Interviewer: This site on ferredoxin:thioredoxin reductase from Alkalispirochaeta mixes hydrophobic side chains, exposed loop backbone and charges of both signs. A binder has to cover it while replacing the hydrogen bonds that its polar groups make with water.

The target is: MKKRSLEETRRFIEQAARHYGWVPVQDQEFHDQIARGLTENVNRYGYYLCPCRDGEGLRQEDRDIICPCRYAAPDIDDHGQCFCGLFLSPGKAREGSPVSQIPERRPQNY

The starting design, an 81-residue minibinder, is: GEKEEVKKEYPHRVDILRKAAKDPEKLKIIREIYKALEKKDVKRARELFQSDQILKLAIPLVKHAPLEIVKEIVLEVLEAN

Modelled complex:
Amino acid sequence: MKKRSLEETRRFIEQAARHYGWVPVQDQEFHDQIARGLTENVNRYGYYLCPCRDGEGLRQEDRDIICPCRYAAPDIDDHGQCFCGLFLSPGKAREGSPVSQIPERRPQNY
Amino acid sequence: GEKEEVKKEYPHRVDILRKAAKDPEKLKIIREIYKALEKKDVKRARELFQSDQILKLAIPLVKHAPLEIVKEIVLEVLEAN
């Protein structure tokens, strides 16, 4: 099995942002922390499981939190950022304001 | 042991905890996480991890490692700061 590199994950992030009209977070250290989490997840599970949530490790059960997650678009519309803070609206990116904690939109299971 | 095995399995997530502990505000949250783990209150520990933009990156530890081992790792981080 071919391991995904951090550079491949960075390319994925750029392509996803371009596709949806979002901007990747500009804080390089924070971007790297998220990208490394995504890389670990894709190599562990075979898909880019959200690094900020604890998924089940089963693609069908995790499908709503495969990056970019189901909640990213409405969170970006409402807050200028997705839950992980990886993707920004163009407006928030221009402002340069830091990412922050936003409410969890995913229904919670305990 | 099991602690070393978890550190090898989730090195990035453990590193997130160590780096976060250098921020006084996040260190306060990490102390609250330890208290929740002492009570075996997994739900509270998860809520505390998810309450912070950086600490939420360490949340897979709570799901995938034995609770006592997570507590030991968190304590180690606290003692280093």
């Amino acid at each position: 099995m071919k391991k995904r590199s951090l550079e491949e994950t960075r390319r994925f992030i750029e392509q996803a942002a371009r596709h949806y009209g979002w901007v990747p977070v500009q804080d390089q250290e924070f971007h790297d922390q998220i990208a490394r989490g995504l890389t670990e997840n894709v190599n562990r599970y075979g898909y880019y499981l959200c690094p900020c949530r604890d998924g089940e490790g089963l693609r069908q059960e995790d499908r709503d939190i495969i990056c970019p997650c189901r909640y990213a678009a409405p969170d970006i519309d409402d807050h200028g950022q997705c839950f992980c803070g990886l993707f920004l609206s163009p407006g928030k990116a221009r402002e340069g304001s830091p990412v922050s904690q936003i409410p969890e939109r995913r229904p919670q299971n305990y | 042991g099991e602690k070393e095995e978890v550190k090898k399995e989730y090195p990035h997530r453990v590193d997130i905890l160590r780096k976060a502990a250098k921020d006084p505000e996040k260190l306060k949250i990490i102390r609250e996480i330890y208290k929740a783990l002492e009570k075996k209150d997994v739900k509270r520990a998860r809520e505390l991890f998810q309450s912070d933009q950086i600490l939420k990156l360490a949340i897979p530890l709570v799901k995938h490692a034995p609770l006592e081992i997570v507590k030991e790792i968190v304590l180690e981080v606290l003692e280093a700061n």

Designer: Every structure and outcome here is a computational prediction, with no binding measured. Each mutant is built on and compared with the reference, the best design so far.

Interviewer: In binder helix 4, I59 rests on target R53 and D54, while P60 grazes those and P51. Do I59E and P60L improve affinity?

Designer: No, predicted affinity drops, and no reliable binding mode emerges. A glutamate beside target D54 may be repelled, though replacing the proline could also matter.

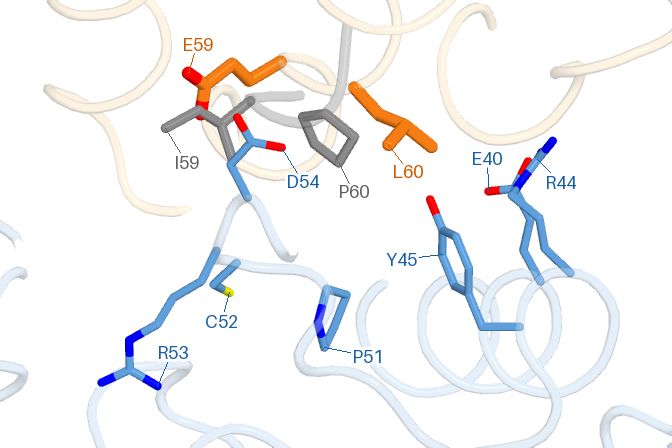
I59E and P60L near target P51, R53 and D54, with old side chains gray, new ones orange and target residues blue. Only one of the repeated predictions is pictured each time, with dashes for its possible hydrogen bonds; some don't hold up in repeat predictions, and the text doesn't count them.

Interviewer: Binder Y10, in helix 1, lies against target R44, and P60 makes only glancing contact. Is Y10Q with P60E an improvement?

Designer: No, a large predicted regression, with the binder's placement uncertain. Again an acid arrives near target D54 and the proline goes, and either could be responsible.

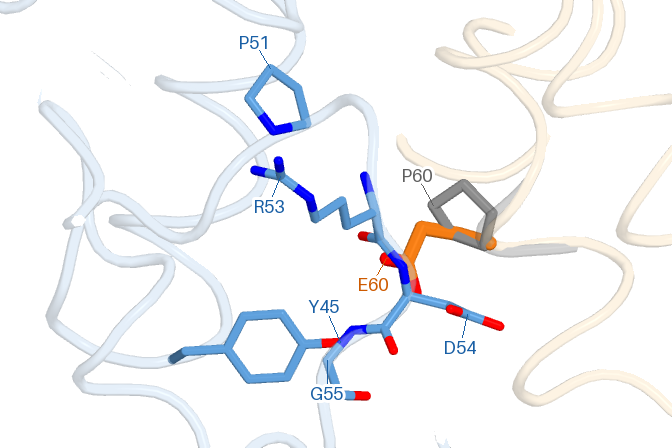
P60E, laid onto the reference pose, near target P51, R53 and D54.

Interviewer: In binder helix 3, K43 touches target Y110 and R46 forms a salt bridge with target D54. How do K43S and R46K affect affinity?

Designer: They probably lower it. K46 keeps the bridge and binder K63 gains a hydrogen bond to the target G55 backbone, but S43 has no steady partner, which may be the cost.

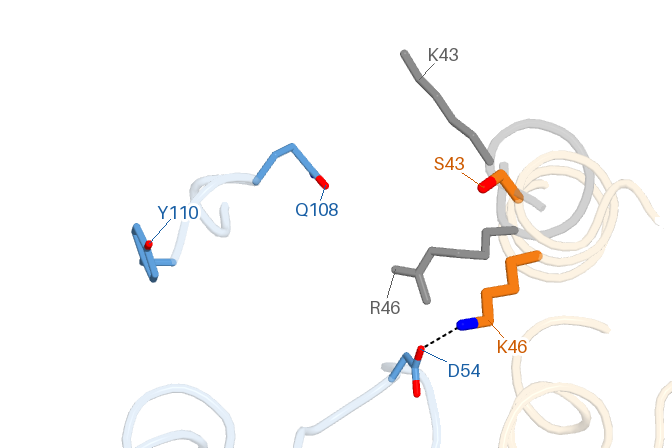
K43S and R46K with target D54, Q108 and Y110.

Interviewer: In binder helix 1, P11 skims target E40, while R13 pairs with E40 and hydrogen-bonds to target N41 and the P51 backbone. Binder loop residue Q53 touches target F30, V99 and S100 and bonds to the C84 backbone. Would P11E, R13Y and Q53R make a stronger or weaker binder?

Designer: Stronger, by prediction, so this becomes the reference. Y13 lies on target E40, the new R53 lies on target V99 and S100, and E11 has no stable contact. Binder K63 now engages target D54 and G55, and binder H64 replaces E9 and Y10 against target R44. The gain may come from this wider resettling, and no single change can claim it.

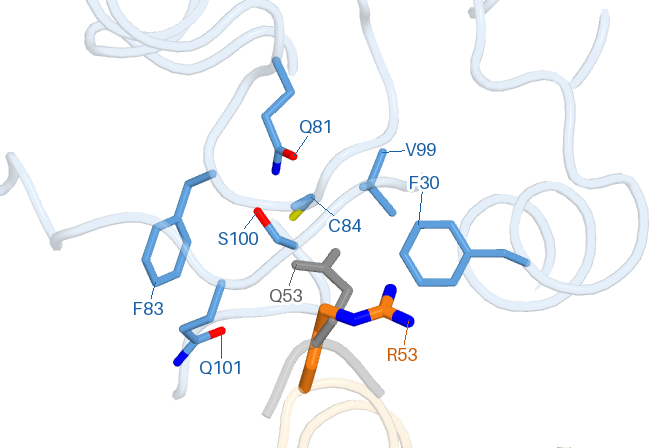
Q53R among target F30, V99, S100 and Q101.

Interviewer: Binder Y13 now covers target E40, R46 and K63 pair with target D54, and K63 bonds to the target G55 backbone. Can you tell me whether Y13F, R46K and K63M improve affinity?

Designer: No, modelled affinity falls. F13 contacts target G37 and E40, and K46 keeps its bridge, but M63 merely leans on target G55. Losing a positive charge beside the aspartate is a plausible cause.

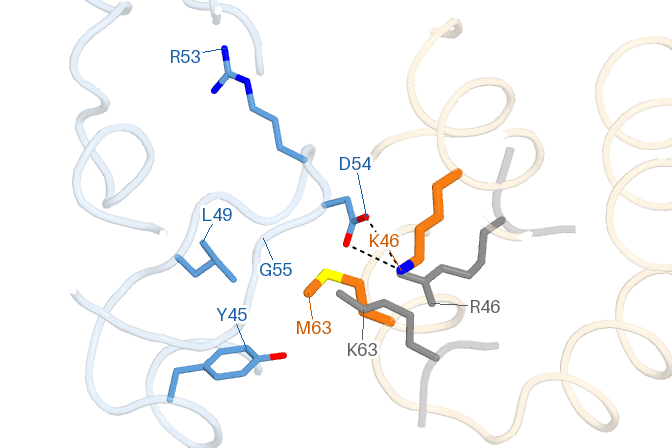
K63M and R46K near target R53, D54 and G55.

Interviewer: Binder R46 pairs with target D54, and K56, in helix 4, touches target C52 and hydrogen-bonds to Q101. Does R46K with K56R represent an improvement?

Designer: Yes, a large predicted improvement, and both changes enter the reference. K46 lies against target D54 and retains the bridge. R56 covers target C52 and F83 and bonds to the F83 backbone. Arginine's flat, hydrogen-donating tip may suit that loop, although the changes are not separated.

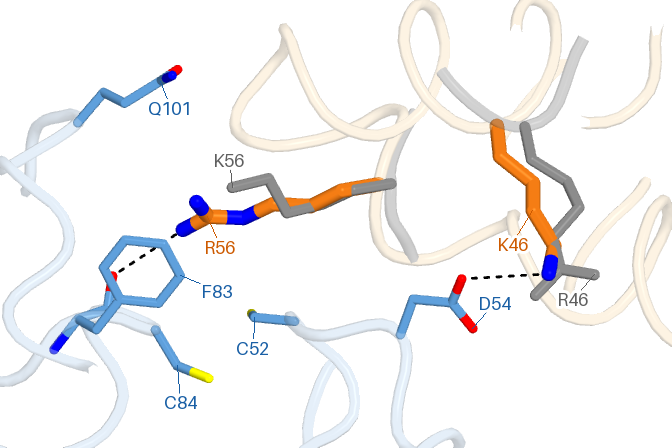
K56R and R46K with target C52, D54, F83 and Q101.

Interviewer: Binder K19, in helix 1, pairs with target E29, and R56 covers target C52 and F83. H64, in helix 4, touches target R44 and bonds to Y45. What do K19D, R56K and H64F do to affinity?

Designer: They probably lower it sharply. D19 faces a like charge in target E29, and F64 stays on target R44 without the Y45 bond. K56 still reaches target C52, F83 and Q101, so the repulsion and the missing bond are the more visible explanations.

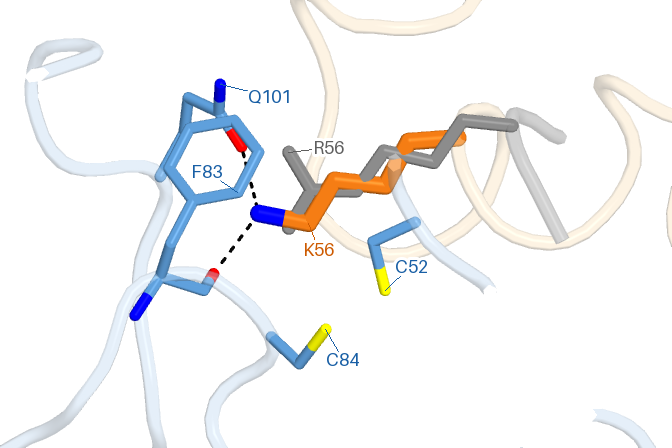
R56K beside target C52, F83 and Q101.

Interviewer: Binder Y10 now only brushes target R44, while H64 engages both R44 and Y45. Stronger or weaker with Y10L and H64T?

Designer: Weaker, in the prediction. Both new residues hardly reach target R44, and binder I59 slips off target D54. Threonine is probably too short to do the histidine's job.

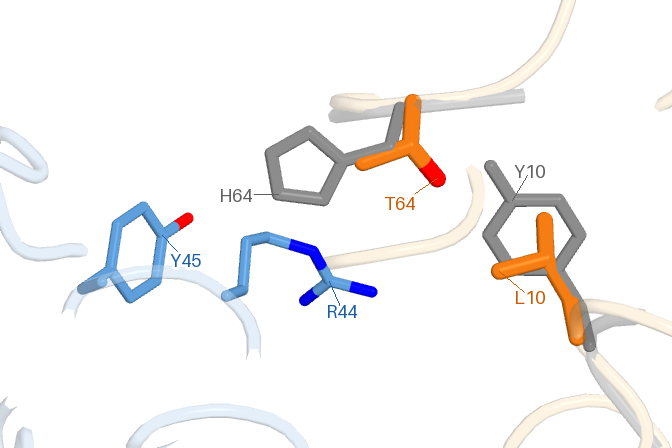
H64T and Y10L with target R44 and Y45.

Interviewer: In binder helix 1, Y13 rests on target E40 and I16 grazes target Q33. Do Y13S and I16Y improve affinity?

Designer: No, predicted affinity drops steeply, leaving no dependable pose. Serine may give up useful packing, or tyrosine may crowd position 16.

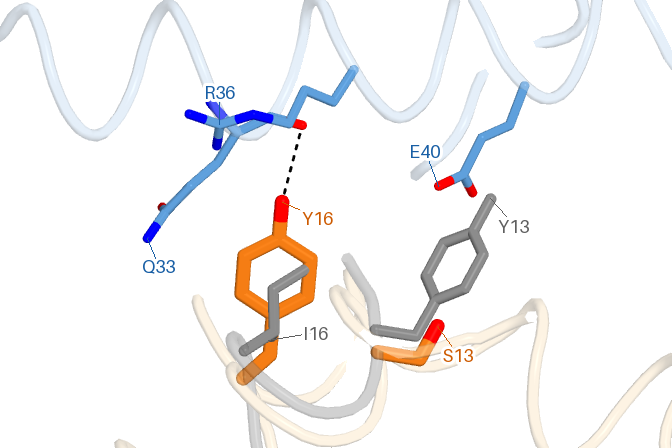
I16Y and Y13S near target Q33, R36 and E40.

Interviewer: Binder Q50, in helix 3, hydrogen-bonds to the target C52 backbone, with Y13 on target E40 and R56 on target C52 and F83. Is the Y13N, Q50A, R56K mutant an improvement?

Designer: No, a major computed regression. The complex is too uncertain to read contacts from, but removing both an aromatic ring and a hydrogen-bonding amide plausibly loosens it.

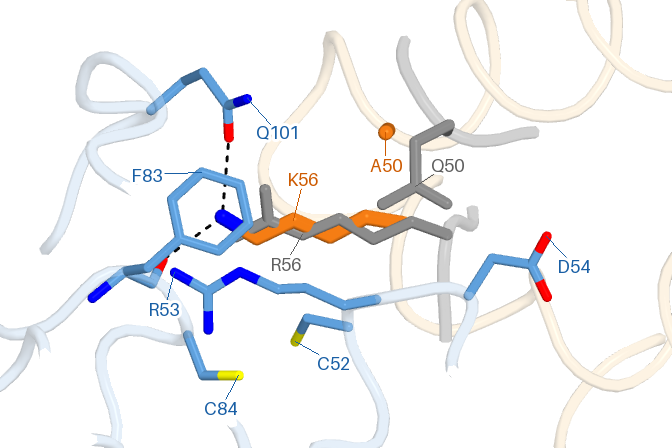
R56K and Q50A near target C52, F83 and Q101.

Interviewer: Binder Q50 and R56 both meet target C52, and L57, in helix 4, nestles against target I34, P51 and C52. How do Q50T, R56L and L57F affect affinity?

Designer: They probably reduce it greatly, and no convincing pose remains. Leucine's side chain cannot donate arginine's hydrogen bond, and phenylalanine may overfill the space at 57.

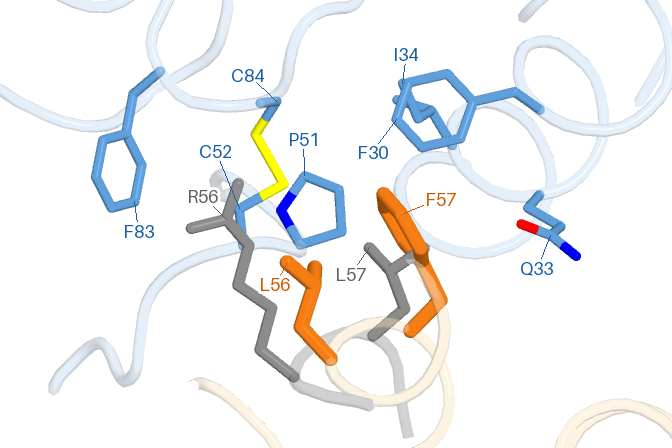
L57F and R56L among target I34, P51, C52 and F83.

Interviewer: Binder I16 skims target Q33, L57 fills that hydrophobic patch, and H64 meets target R44 and Y45. Would I16V, L57A and H64Y bind more strongly or more weakly?

Designer: Much more weakly, by prediction, with no settled placement. Alanine may leave the patch uncovered, though the other changes could contribute.

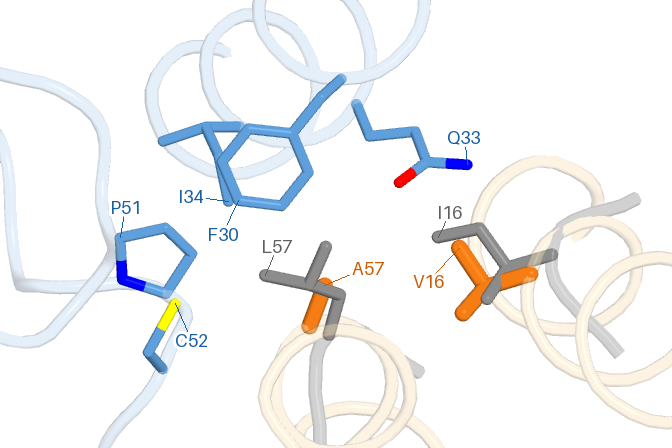
L57A and I16V near target Q33, I34, P51 and C52.

Interviewer: Binder H12, in helix 1, lies on target Q33 and R36 and bonds to the Q33 backbone. The binder's S51 backbone bonds to target Q101, and K63 holds target D54 and G55. Do H12E, S51Y and K63Y improve affinity?

Designer: No, expected affinity drops heavily, and the binder docks differently. E12 pairs with target R63 and R70, Y63 meets target A73, P74 and D77, and Y51 has no steady partner. These contacts apparently do not make up for those abandoned.

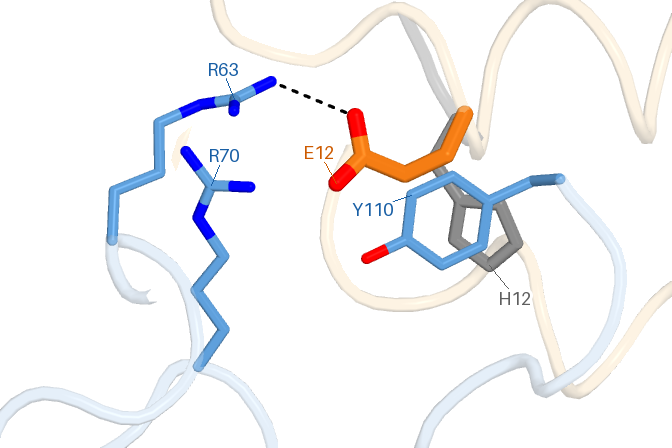
H12E, with the old binder laid onto the new pose, beside target R63, R70 and Y110.

Interviewer: With binder H12 on target Q33 and R36, and Q50 and R56 bonded to the target's loop backbone, is H12L with Q50S and R56K an improvement?

Designer: No, a large regression in the model. L12 keeps only target R36. S50 and K56 bond to target Q101, but binder S51 and R53 stop doing so. Lost bonds to the target's Q33 and C52 backbone may matter, as may losing the arginine.

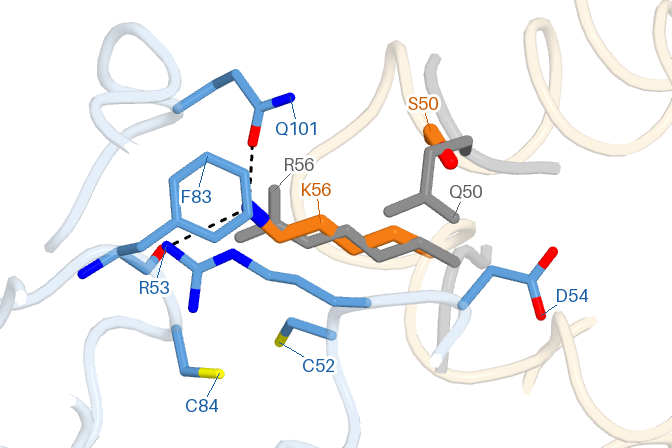
R56K and Q50S with target C52, F83 and Q101.

Interviewer: Binder R53 lies along target S100 and Q101, and R56 bonds to the target F83 backbone. How do R53Q and R56E alter affinity?

Designer: They probably lower it severely, and the pose becomes unreliable. Glutamate cannot donate a hydrogen bond to a backbone carbonyl, which makes R56E a reasonable suspect.

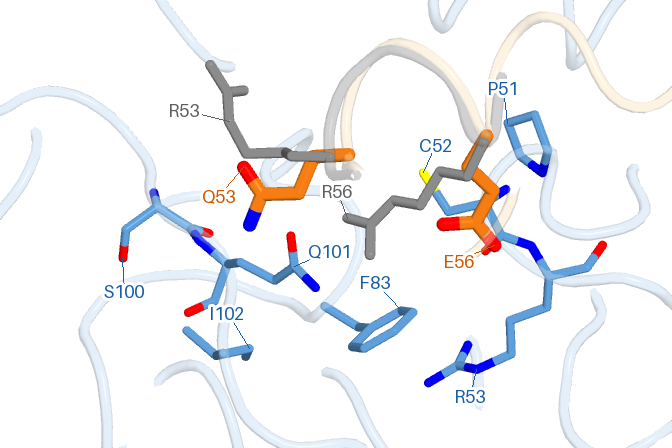
R56E and R53Q, laid onto the reference pose, near target C52, F83, S100 and Q101.

Interviewer: Binder K46 pairs with target D54, and binder R53 touches target S100 and Q101. Would you call K46Y with R53K stronger or weaker?

Designer: Far weaker, as predicted. Y46 touches target D54 without a salt bridge, and binder I59 loses its contact there. K53 shifts to target V99 while keeping its backbone bond to Q101. The lost charge pair seems the likeliest cause.

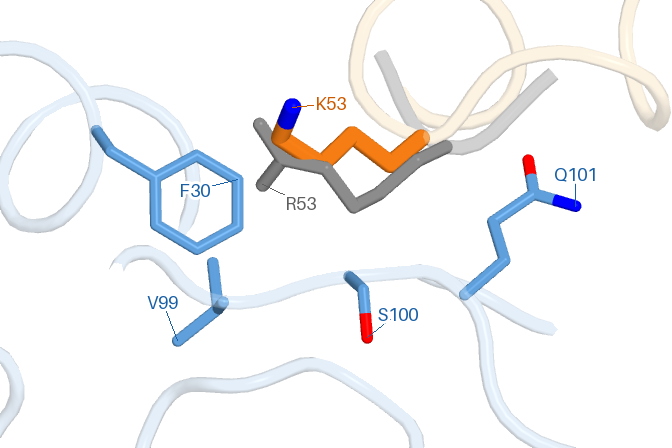
R53K near target V99, S100 and Q101.

Interviewer: Binder I16 brushes target Q33, K19 pairs with target E29, and L57 sits on target I34, P51 and C52. Do I16L, K19R and L57Y improve affinity?

Designer: No, computed affinity falls a long way, with no trustworthy pose. The first two changes are conservative, so I suspect the bulky, polar-tipped tyrosine.

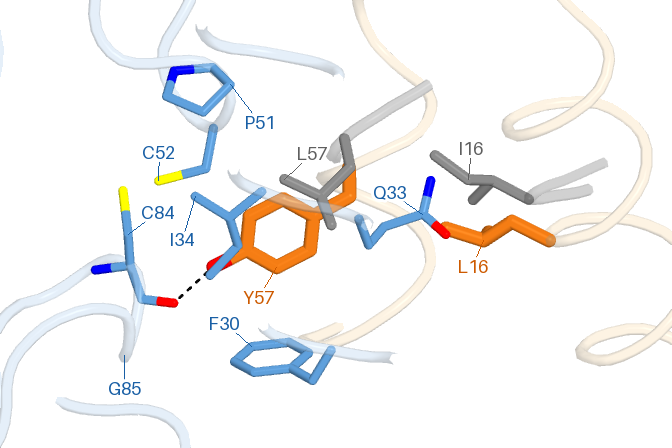
L57Y and I16L near target Q33, I34, P51 and C52.

Interviewer: Which design is best overall?

Designer: The reference carrying P11E, R13Y, R46K, Q53R and K56R. It is predicted to bind far better than the start, with a confidently modelled interface.

Its sequence is: GEKEEVKKEYEHYVDILRKAAKDPEKLKIIREIYKALEKKDVKRAKELFQSDRILRLAIPLVKHAPLEIVKEIVLEVLEAN

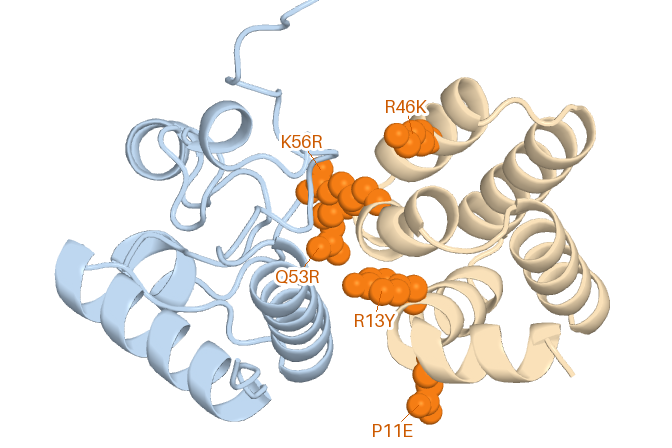
The final complex, with the target pale blue, the binder pale orange and side chains that differ from the start as orange spheres.

Interviewer: What does this target want from a binder?

Designer: The predictions favor a hydrophobic center surrounded by hydrogen bonds and positive charges. Binder helix 4 carries much of it, with I54 on target F30, a medium-sized aliphatic L57 on target I34, P51 and C52, and R56 reaching the target F83 backbone. Binder K46 and K63 flank target D54, and binder K19 answers target E29. Binder Q50 bonds to the target C52 backbone, while the backbone of binder S51 and R53 holds target Q101. Rings are favored around the edge: H12 on target Q33 and R36, Y13 on target E40, and H64 on target R44 and Y45.

Because the changes come in groups, each preference is an inference. Still, the predictions argue against acids facing target D54 or E29, neutral residues at binder positions 46 and 63, small residues at 13, alanine or aromatics at 57, and giving up R56, P60 or the hydrogen-bonding side chains at 12, 50 and 64.